# Nanobody variants against a Gimesia transcriptional repressor

A lone tryptophan near the end of the chain marks this site on the target, a transcriptional repressor from Gimesia. Around it lie aliphatic side chains, acidic residues and several arginines.

Target sequence: MIRRNRSYLEEFAIRIREHNLFKATRERLLIVRHIHEQYRQRESFTGVDVAESIKVATPRRVSLSTVYRTLRCLVEVELLDRLEQEPSSQSDPPLILYCLPVAWRD

Starting nanobody: EVQLVESGGGLVQPGRSLTLSCAASGFTIGTSDMGWYRQAPGKQRELVAAIGGRVTAYADSVKGRFTISRDNAKNSIYLQMNSLRPEDTALYYCARSFRSSGYRYLVWGQGTQVTVSS

Modelled complex:
């Protein structure tokens, strides 16, 4: 069990203010909490993973665009790392992987 | 070249203290997410403490006894270990996440041995 001096949500709230970003909506905060709770032991995950797992975790409908906006925001405030792969060919779309920083992983 | 060098380990009696140091070279630690891990013989490597920005994280087994800290002027992180117990015996590693070619990797030092025995 890993204990922290503040929650992921608390740190997110501070960092969006520090970066002069809009205050997060209730839906975005649900996604932020979900990401840490669901993926704190995962090496990496995709936006599709988040979109699918949030459907199971909450009865509230959350749009795919809100999920991706939340992921971009988390990367901007450095609470999520974005990993990019170069395409293996011109026909392959790039795979975007995310991972939690060391301090937020179990 | 990115390097992490741990030091400060040793043989100590139960109840004593040690301070581990991790000097970074090849990058500036800044507010990077870094941590201390340990591995006892025959066991998996486990997180002991981590520091990133203003957050600190501790394993329950060491909370209240160990303190992680950062000194940007010396480009180093530290682990103050108080009230050491025999179960703290392990090889202690400093680690930092590193991104290359779109992948995140942990970079490890060679480790420093801590042995707590009467």
């Amino acid at each position: 069990m890993i204990r922290r001096n503040r929650s992921y949500l608390e740190e997110f709230a501070i960092r969006i203010r520090e970066h002069n970003l809009f205050k997060a909506t209730r839906e975005r905060l649900l996604i932020v909490r979900h990401i840490h709770e669901q993926y704190r032991q995962r090496e990496s995950f995709t936006g599709v993973d988040v979109a699918e797992s949030i459907k199971v975790a909450t009865p509230r409908r959350v749009s795919l665009s809100t999920v991706y906006r939340t992921l971009r925001c988390l990367v901007e405030v450095e609470l999520l790392d974005r990993l990019e792969q170069e395409p293996s060919s011109q026909s392959d779309p790039p795979l975007i992987l995310y991972c939690l920083p060391v301090a937020w992983r179990d | 070249e990115v390097q992490l060098v741990e030091s400060g380990g040793g043989l100590v009696q139960p109840g004593r203290s040690l301070t581990l140091s991790c000097a970074a070279s090849g990058f500036t630690i800044g507010t990077s997410d870094m941590g201390w891990y340990r591995q006892a013989p025959g066991k998996q490597r486990e997180l002991v403490a981590a520091i990133g920005g203003r957050v600190t994280a501790y394993a329950d087994s060491v909370k209240g006894r160990f303190t992680i800290s950062r000194d940007n002027a010396k480009n180093s992180i530290y682990l103050q270990m108080n009230s050491l117990r025999p179960e703290d015996t392990a090889l202690y590693y400093c680690a930092r996440s590193f991104r290359s070619s779109g992948y995140r990797y942990l970079v490890w030092g060679q480790g420093t041995q801590v042995t707590v025995s009467s």

All structures and binding outcomes here are computed predictions, and none has been measured in an assay. Numbering runs sequentially along each chain, with no antibody scheme, and every change is in the nanobody.

## Serine in place of Asp33, glycine in place of Ser101

These positions lie in CDR1 and CDR3, and their contacts are unknown because the starting design cannot be docked reliably. The mutant is predicted to lose affinity, so the start remains the current lead. Its placement is also uncertain, leaving no structural explanation.

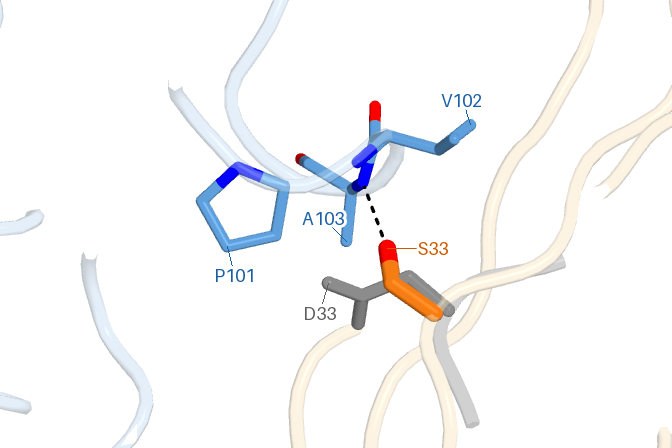
Serine (orange) in place of Asp33 (gray), with target Pro101, Val102 and Ala103 in blue. Throughout, dashed lines are the polar contacts of just the one model drawn; only those that persist from model to model count as bonds in the text.

## Tryptophan in place of Tyr58

This CDR2 tyrosine likewise has no assignable partners. The predicted outcome is a gain of affinity, and the mutant becomes the current lead. Trp58 pairs its backbone with that of target Arg3 and lies against Arg3, Arg4 and Asn5. The broad indole probably steadies CDR2 along the target's N-terminal strand.

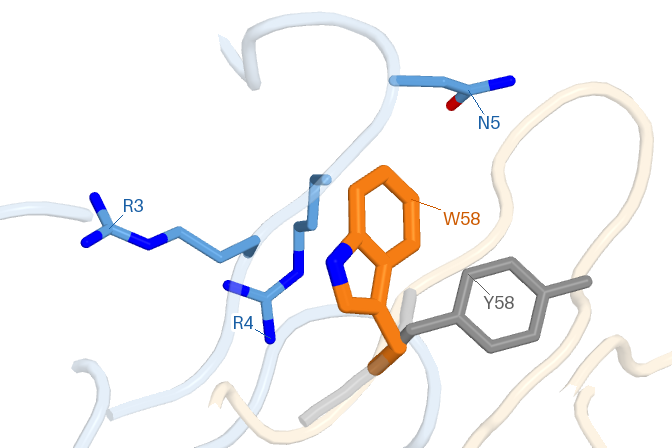
Tryptophan in place of Tyr58, with target Arg3, Arg4 and Asn5.

## Valine in place of Asp33, aspartate in place of Arg54

Asp33 rests against target Val102. Arg54, in CDR2, forms salt bridges with target Glu11 and Glu18 and contacts Arg6 and Ile14. With both changes, the modelled binder appears to bind far less tightly. It no longer docks convincingly. Reversing a charge beside the glutamates looks costly, but either change could be responsible.

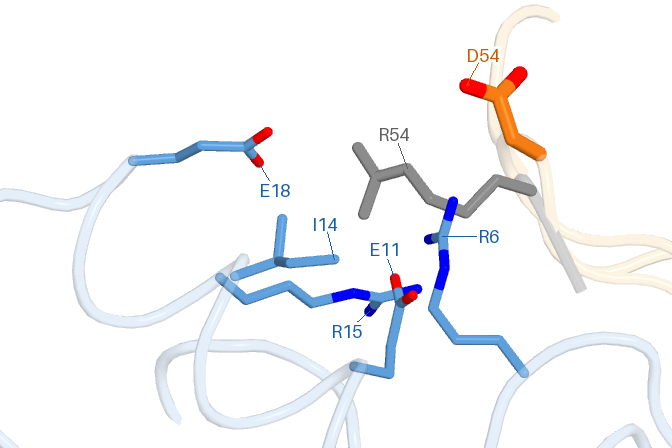
Aspartate in place of Arg54, with target Glu11, Arg15 and Glu18.

## Valine in place of Arg54, tyrosine in place of Gly102

Arg54 holds those salt bridges, while Gly102 in CDR3 shares a backbone hydrogen bond with target Glu84. In predicted binding, this pair is a large step backward. No reliable arrangement emerges. Valine cannot pair with the glutamates and tyrosine may strain CDR3, though the effects cannot be separated.

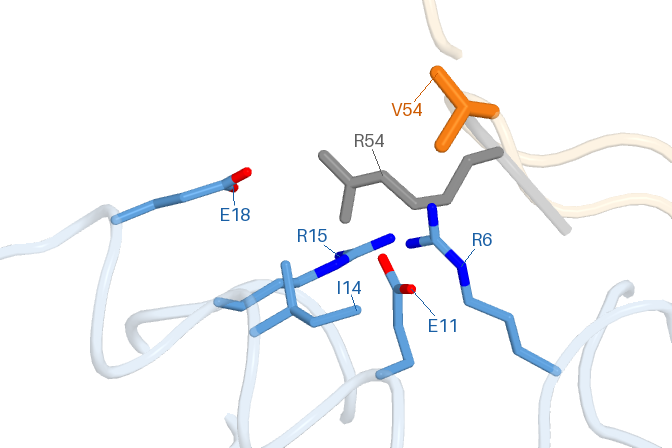
Valine in place of Arg54, with target Glu11, Ile14 and Glu18.

## Phenylalanine in place of Asp33

Here only the aspartate against target Val102 changes. The mutant is predicted to underperform the current lead by a wide margin. Its position on the target becomes uncertain, suggesting that a bulky nonpolar ring cannot do the small carboxylate's job.

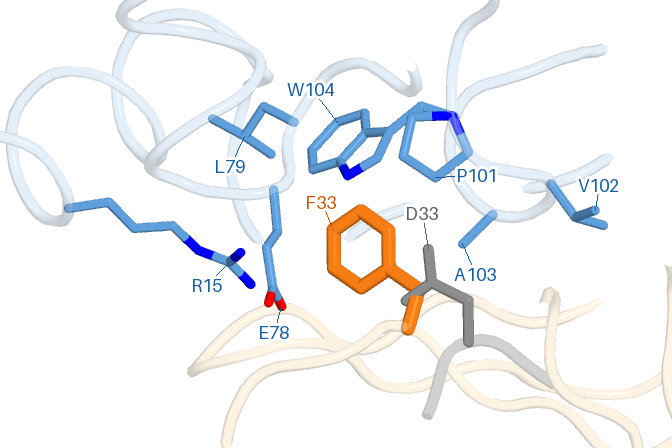
Phenylalanine in place of Asp33, with target Pro101, Val102, Ala103 and Trp104.

## Glycine in place of both Ser32 and Ser101

Neither serine, in CDR1 or CDR3, touches the target consistently. Predicted affinity improves greatly, and both glycines join Trp58 in the current lead.

The glycines make no lasting contacts either, but Asp33 now hydrogen-bonds to the backbone of target Val102 and Ala103. The binder's Val55 meets target Glu11, while its Gly102 gives up the bond to target Glu84. Added backbone freedom may let the loops seat better, although neither glycine can take the credit alone.

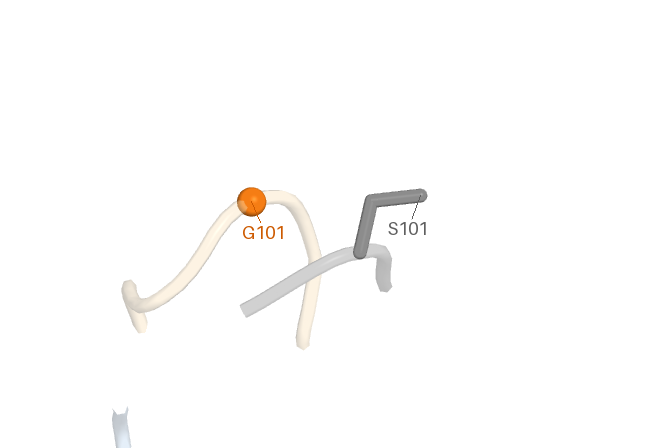
Glycine in place of Ser101, with no target residue near enough to show.

## Tyrosine in place of Trp58

This reversion removes the indole lying along target Arg3, Arg4 and Asn5. The mutant is expected to lose much of its affinity, so Trp58 stays. Tyrosine keeps the backbone bond to Arg3 but not the packing, and the binder's Gly102 loses a bond to target Gln85. New contacts from its Ala50 and Lys63 apparently cannot make up for the smaller ring.

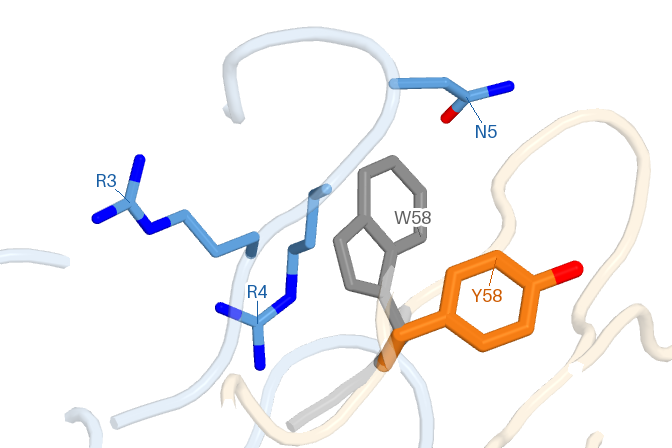
Tyrosine in place of Trp58, with target Arg3, Arg4 and Asn5.

## Aspartate in place of Arg54

In the current lead, Arg54 bridges to target Glu11 and Glu18 and leans on Arg6. The prediction for this single change is a large loss of affinity. Aspartate retains only the backbone bond to target Asn5, and the binder's Val55 parts from target Arg6. Lost salt bridges and repulsion from the glutamates are the likely causes.

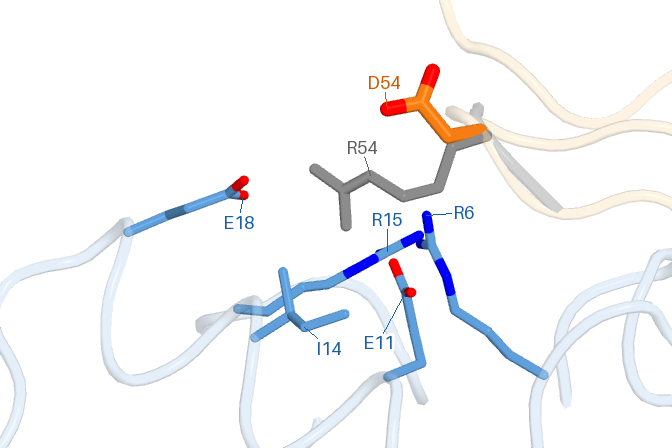
Aspartate in place of Arg54, with target Arg6, Glu11 and Glu18.

## Glutamine in place of Gly52

Gly52, in CDR2, only grazes target Ala103. With glutamine, the modelled binder appears to bind more tightly, and this becomes the current lead. Gln52 hydrogen-bonds to target Arg15, Trp104 and the Glu78 backbone, and rests on Pro101. The binder's Ala50 also settles against target Val102 and Ala103. An amide both donates and accepts hydrogen bonds, which probably suits this previously unfilled space.

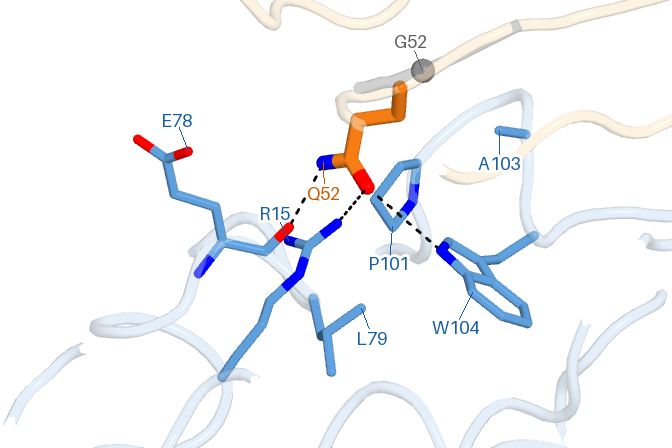
Glutamine in place of Gly52, with target Arg15, Glu78, Pro101 and Trp104.

## Lysine in place of Arg99

Arg99, in CDR3, lies against target Asp81 and Leu83 and hydrogen-bonds to the Arg82 backbone. In computed binding, lysine is neither a gain nor a loss, and the current lead keeps arginine. Only the Leu83 contact survives, so the others seem to contribute little.

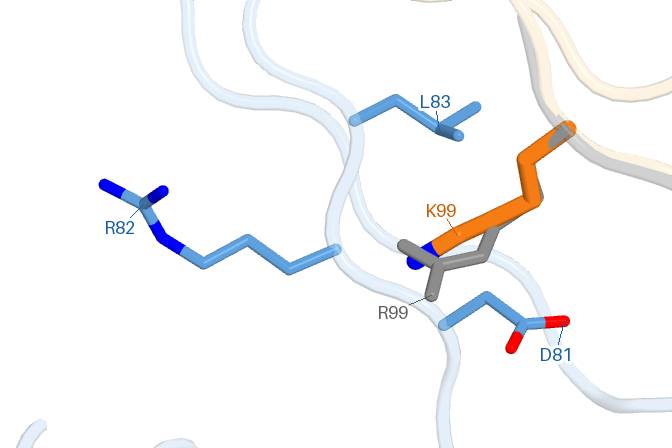
Lysine in place of Arg99, with target Asp81, Arg82 and Leu83.

## Isoleucine in place of Asp33, histidine in place of Arg54

Asp33 holds the backbone of target Val102 and Ala103, and Arg54 pairs with target Glu11 and Glu18. The mutant is predicted to fall far short of the current lead. It has no dependable placement. Isoleucine's side chain cannot hydrogen-bond, and histidine is shorter than arginine and mostly neutral, so both may contribute.

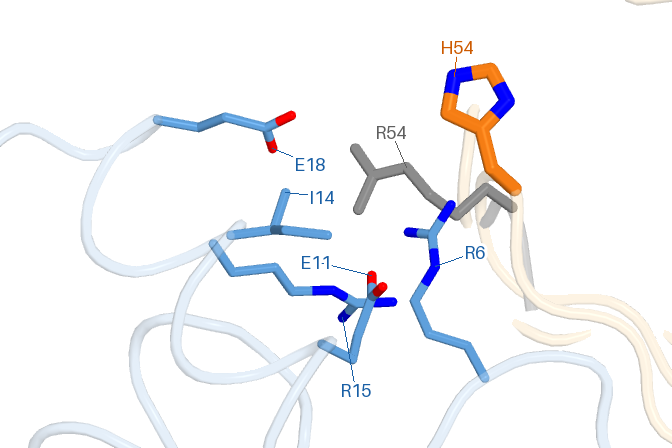
Histidine in place of Arg54, with target Glu11, Arg15 and Glu18.

## Aspartate in place of Gly101

The binder's Gly101 has no regular partner on the target. Predicted affinity is about the same, and the current lead is unchanged. Aspartate finds no partner either, which probably explains the tolerance. Glycine itself appears dispensable here.

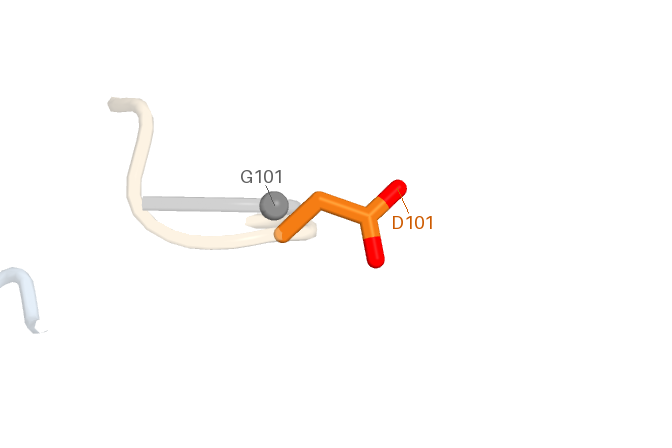
Aspartate in place of Gly101, with no target residue near enough to show.

## Alanine in place of Gln52

Gln52 links target Arg15, Glu78 and Trp104. The alanine mutant is expected to lose affinity, so glutamine stays. The methyl group merely brushes target Arg15 and Ala103, and the binder's Ala50 loses touch with target Val102. Like glycine, alanine seems to lack the reach and polarity this space rewards.

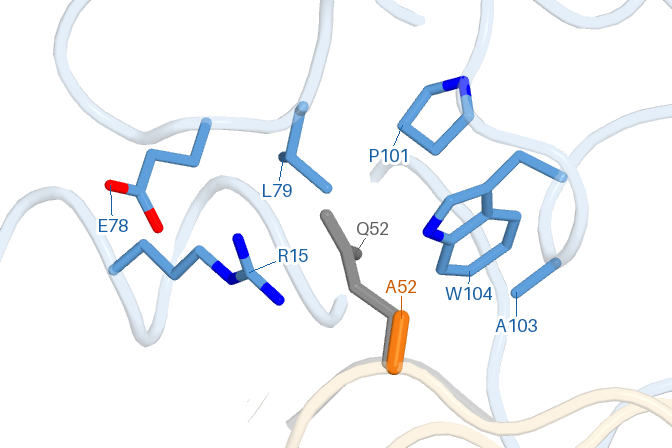
Alanine in place of Gln52, with target Arg15, Glu78, Ala103 and Trp104.

## Isoleucine in place of Asp33

Asp33 sits against target Pro101 and Val102 and bonds to the backbone of Val102 and Ala103. The predicted outcome is a large loss of affinity. Even with the binder's Arg54 intact, no reliable complex forms. The carboxylate plausibly caps the start of the target's short helix, which a hydrocarbon cannot do.

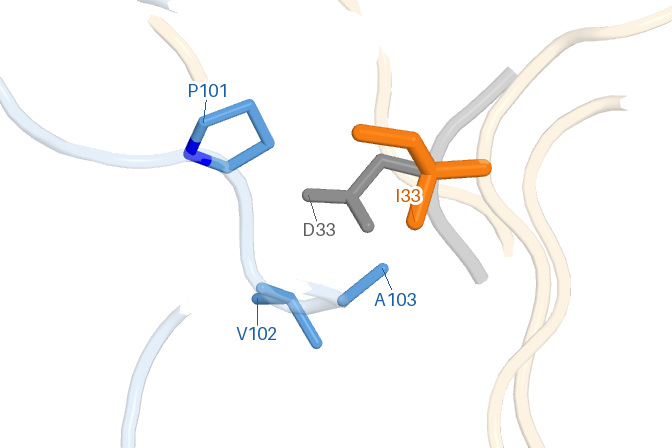
Isoleucine in place of Asp33, with target Pro101, Val102 and Ala103.

## Phenylalanine in place of Arg54, tyrosine in place of Arg99

Arg54 engages target Glu11 and Glu18, and Arg99 the target strand from Asp81 to Leu83. In predicted binding, the pair is a step backward. Phe54 keeps only the backbone bond to target Asn5, while the binder's Val55 leaves target Arg6 and its Thr56 loses a bond to Asn5. Tyr99 still contacts target Asp81 and Leu83 and hydrogen-bonds to Asp81. Position 54 is thus the likelier cause, though this mutant does not isolate it.

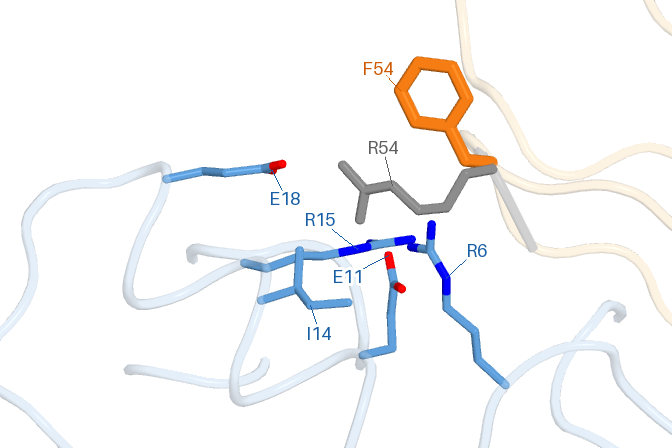
Phenylalanine in place of Arg54, with target Arg6, Glu11 and Glu18.

## Arginine in place of Ala57

Ala57, in CDR2, makes only glancing contact with target Ile2, Arg3, Arg4 and Ala103. Computed affinity is greatly diminished against the current lead. Arginine presses against target Ile2, Arg4, Ala103 and Asp106 and bonds to the Arg105 backbone, but brings its charge close to Arg4. The binder's Val55, Asp60 and Arg104 lose packing against target Arg6, Arg3 and Cys99, respectively. Crowding and repulsion probably outweigh the added contacts.

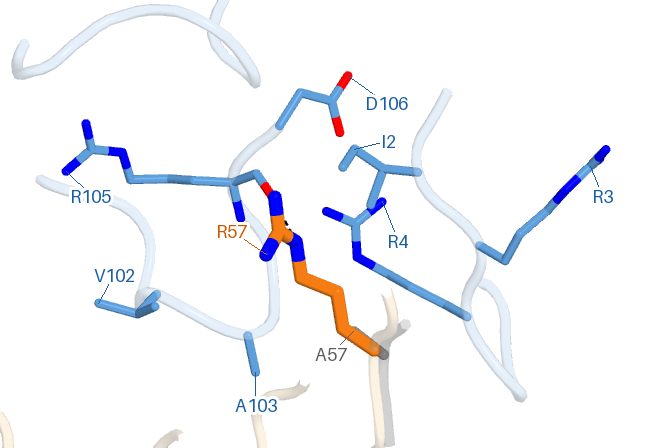
Arginine in place of Ala57, with target Ile2, Arg4, Arg105 and Asp106.

## What this target asks of a binder

The best design carries glycine in place of Ser32 and Ser101, glutamine in place of Gly52, and tryptophan in place of Tyr58. It is predicted to bind far better than the start, with a confidently modelled interface.

Final nanobody: EVQLVESGGGLVQPGRSLTLSCAASGFTIGTGDMGWYRQAPGKQRELVAAIQGRVTAWADSVKGRFTISRDNAKNSIYLQMNSLRPEDTALYYCARSFRSGGYRYLVWGQGTQVTVSS

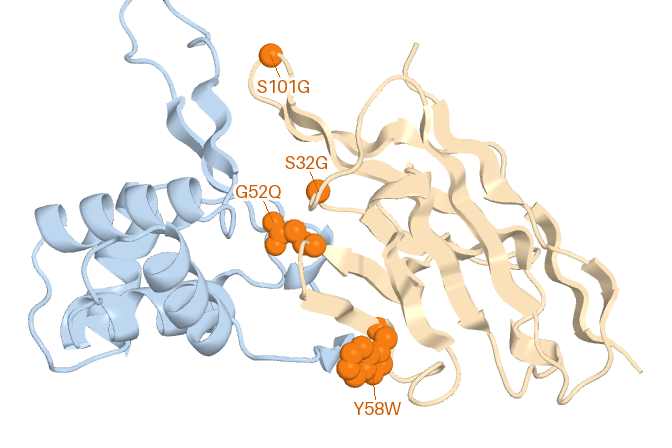
The final complex, with the target pale blue, the binder pale orange and side chains that differ from the start as orange spheres.

The predictions favor a CDR2 that follows the target's N-terminal segment, with the binder's Thr56, Trp58 and framework Asp60 pairing backbones with target Asn5, Arg3 and Met1. They prefer tryptophan's broad ring at binder position 58, arginine at 54 to reach target Glu11 and Glu18, and glutamine at 52 to bond with target Arg15 and Trp104. In CDR1 they favor aspartate at 33, against the backbone of target Val102 and Ala103.

Glycines at binder positions 32 and 101 help as a pair, probably indirectly. CDR3 looks more forgiving in places, accepting lysine at 99 or aspartate at 101. The predictions argue against hydrophobic residues at 33, giving up the positive charge at 54, smaller side chains at 52 or 58, and a long, positive side chain at 57.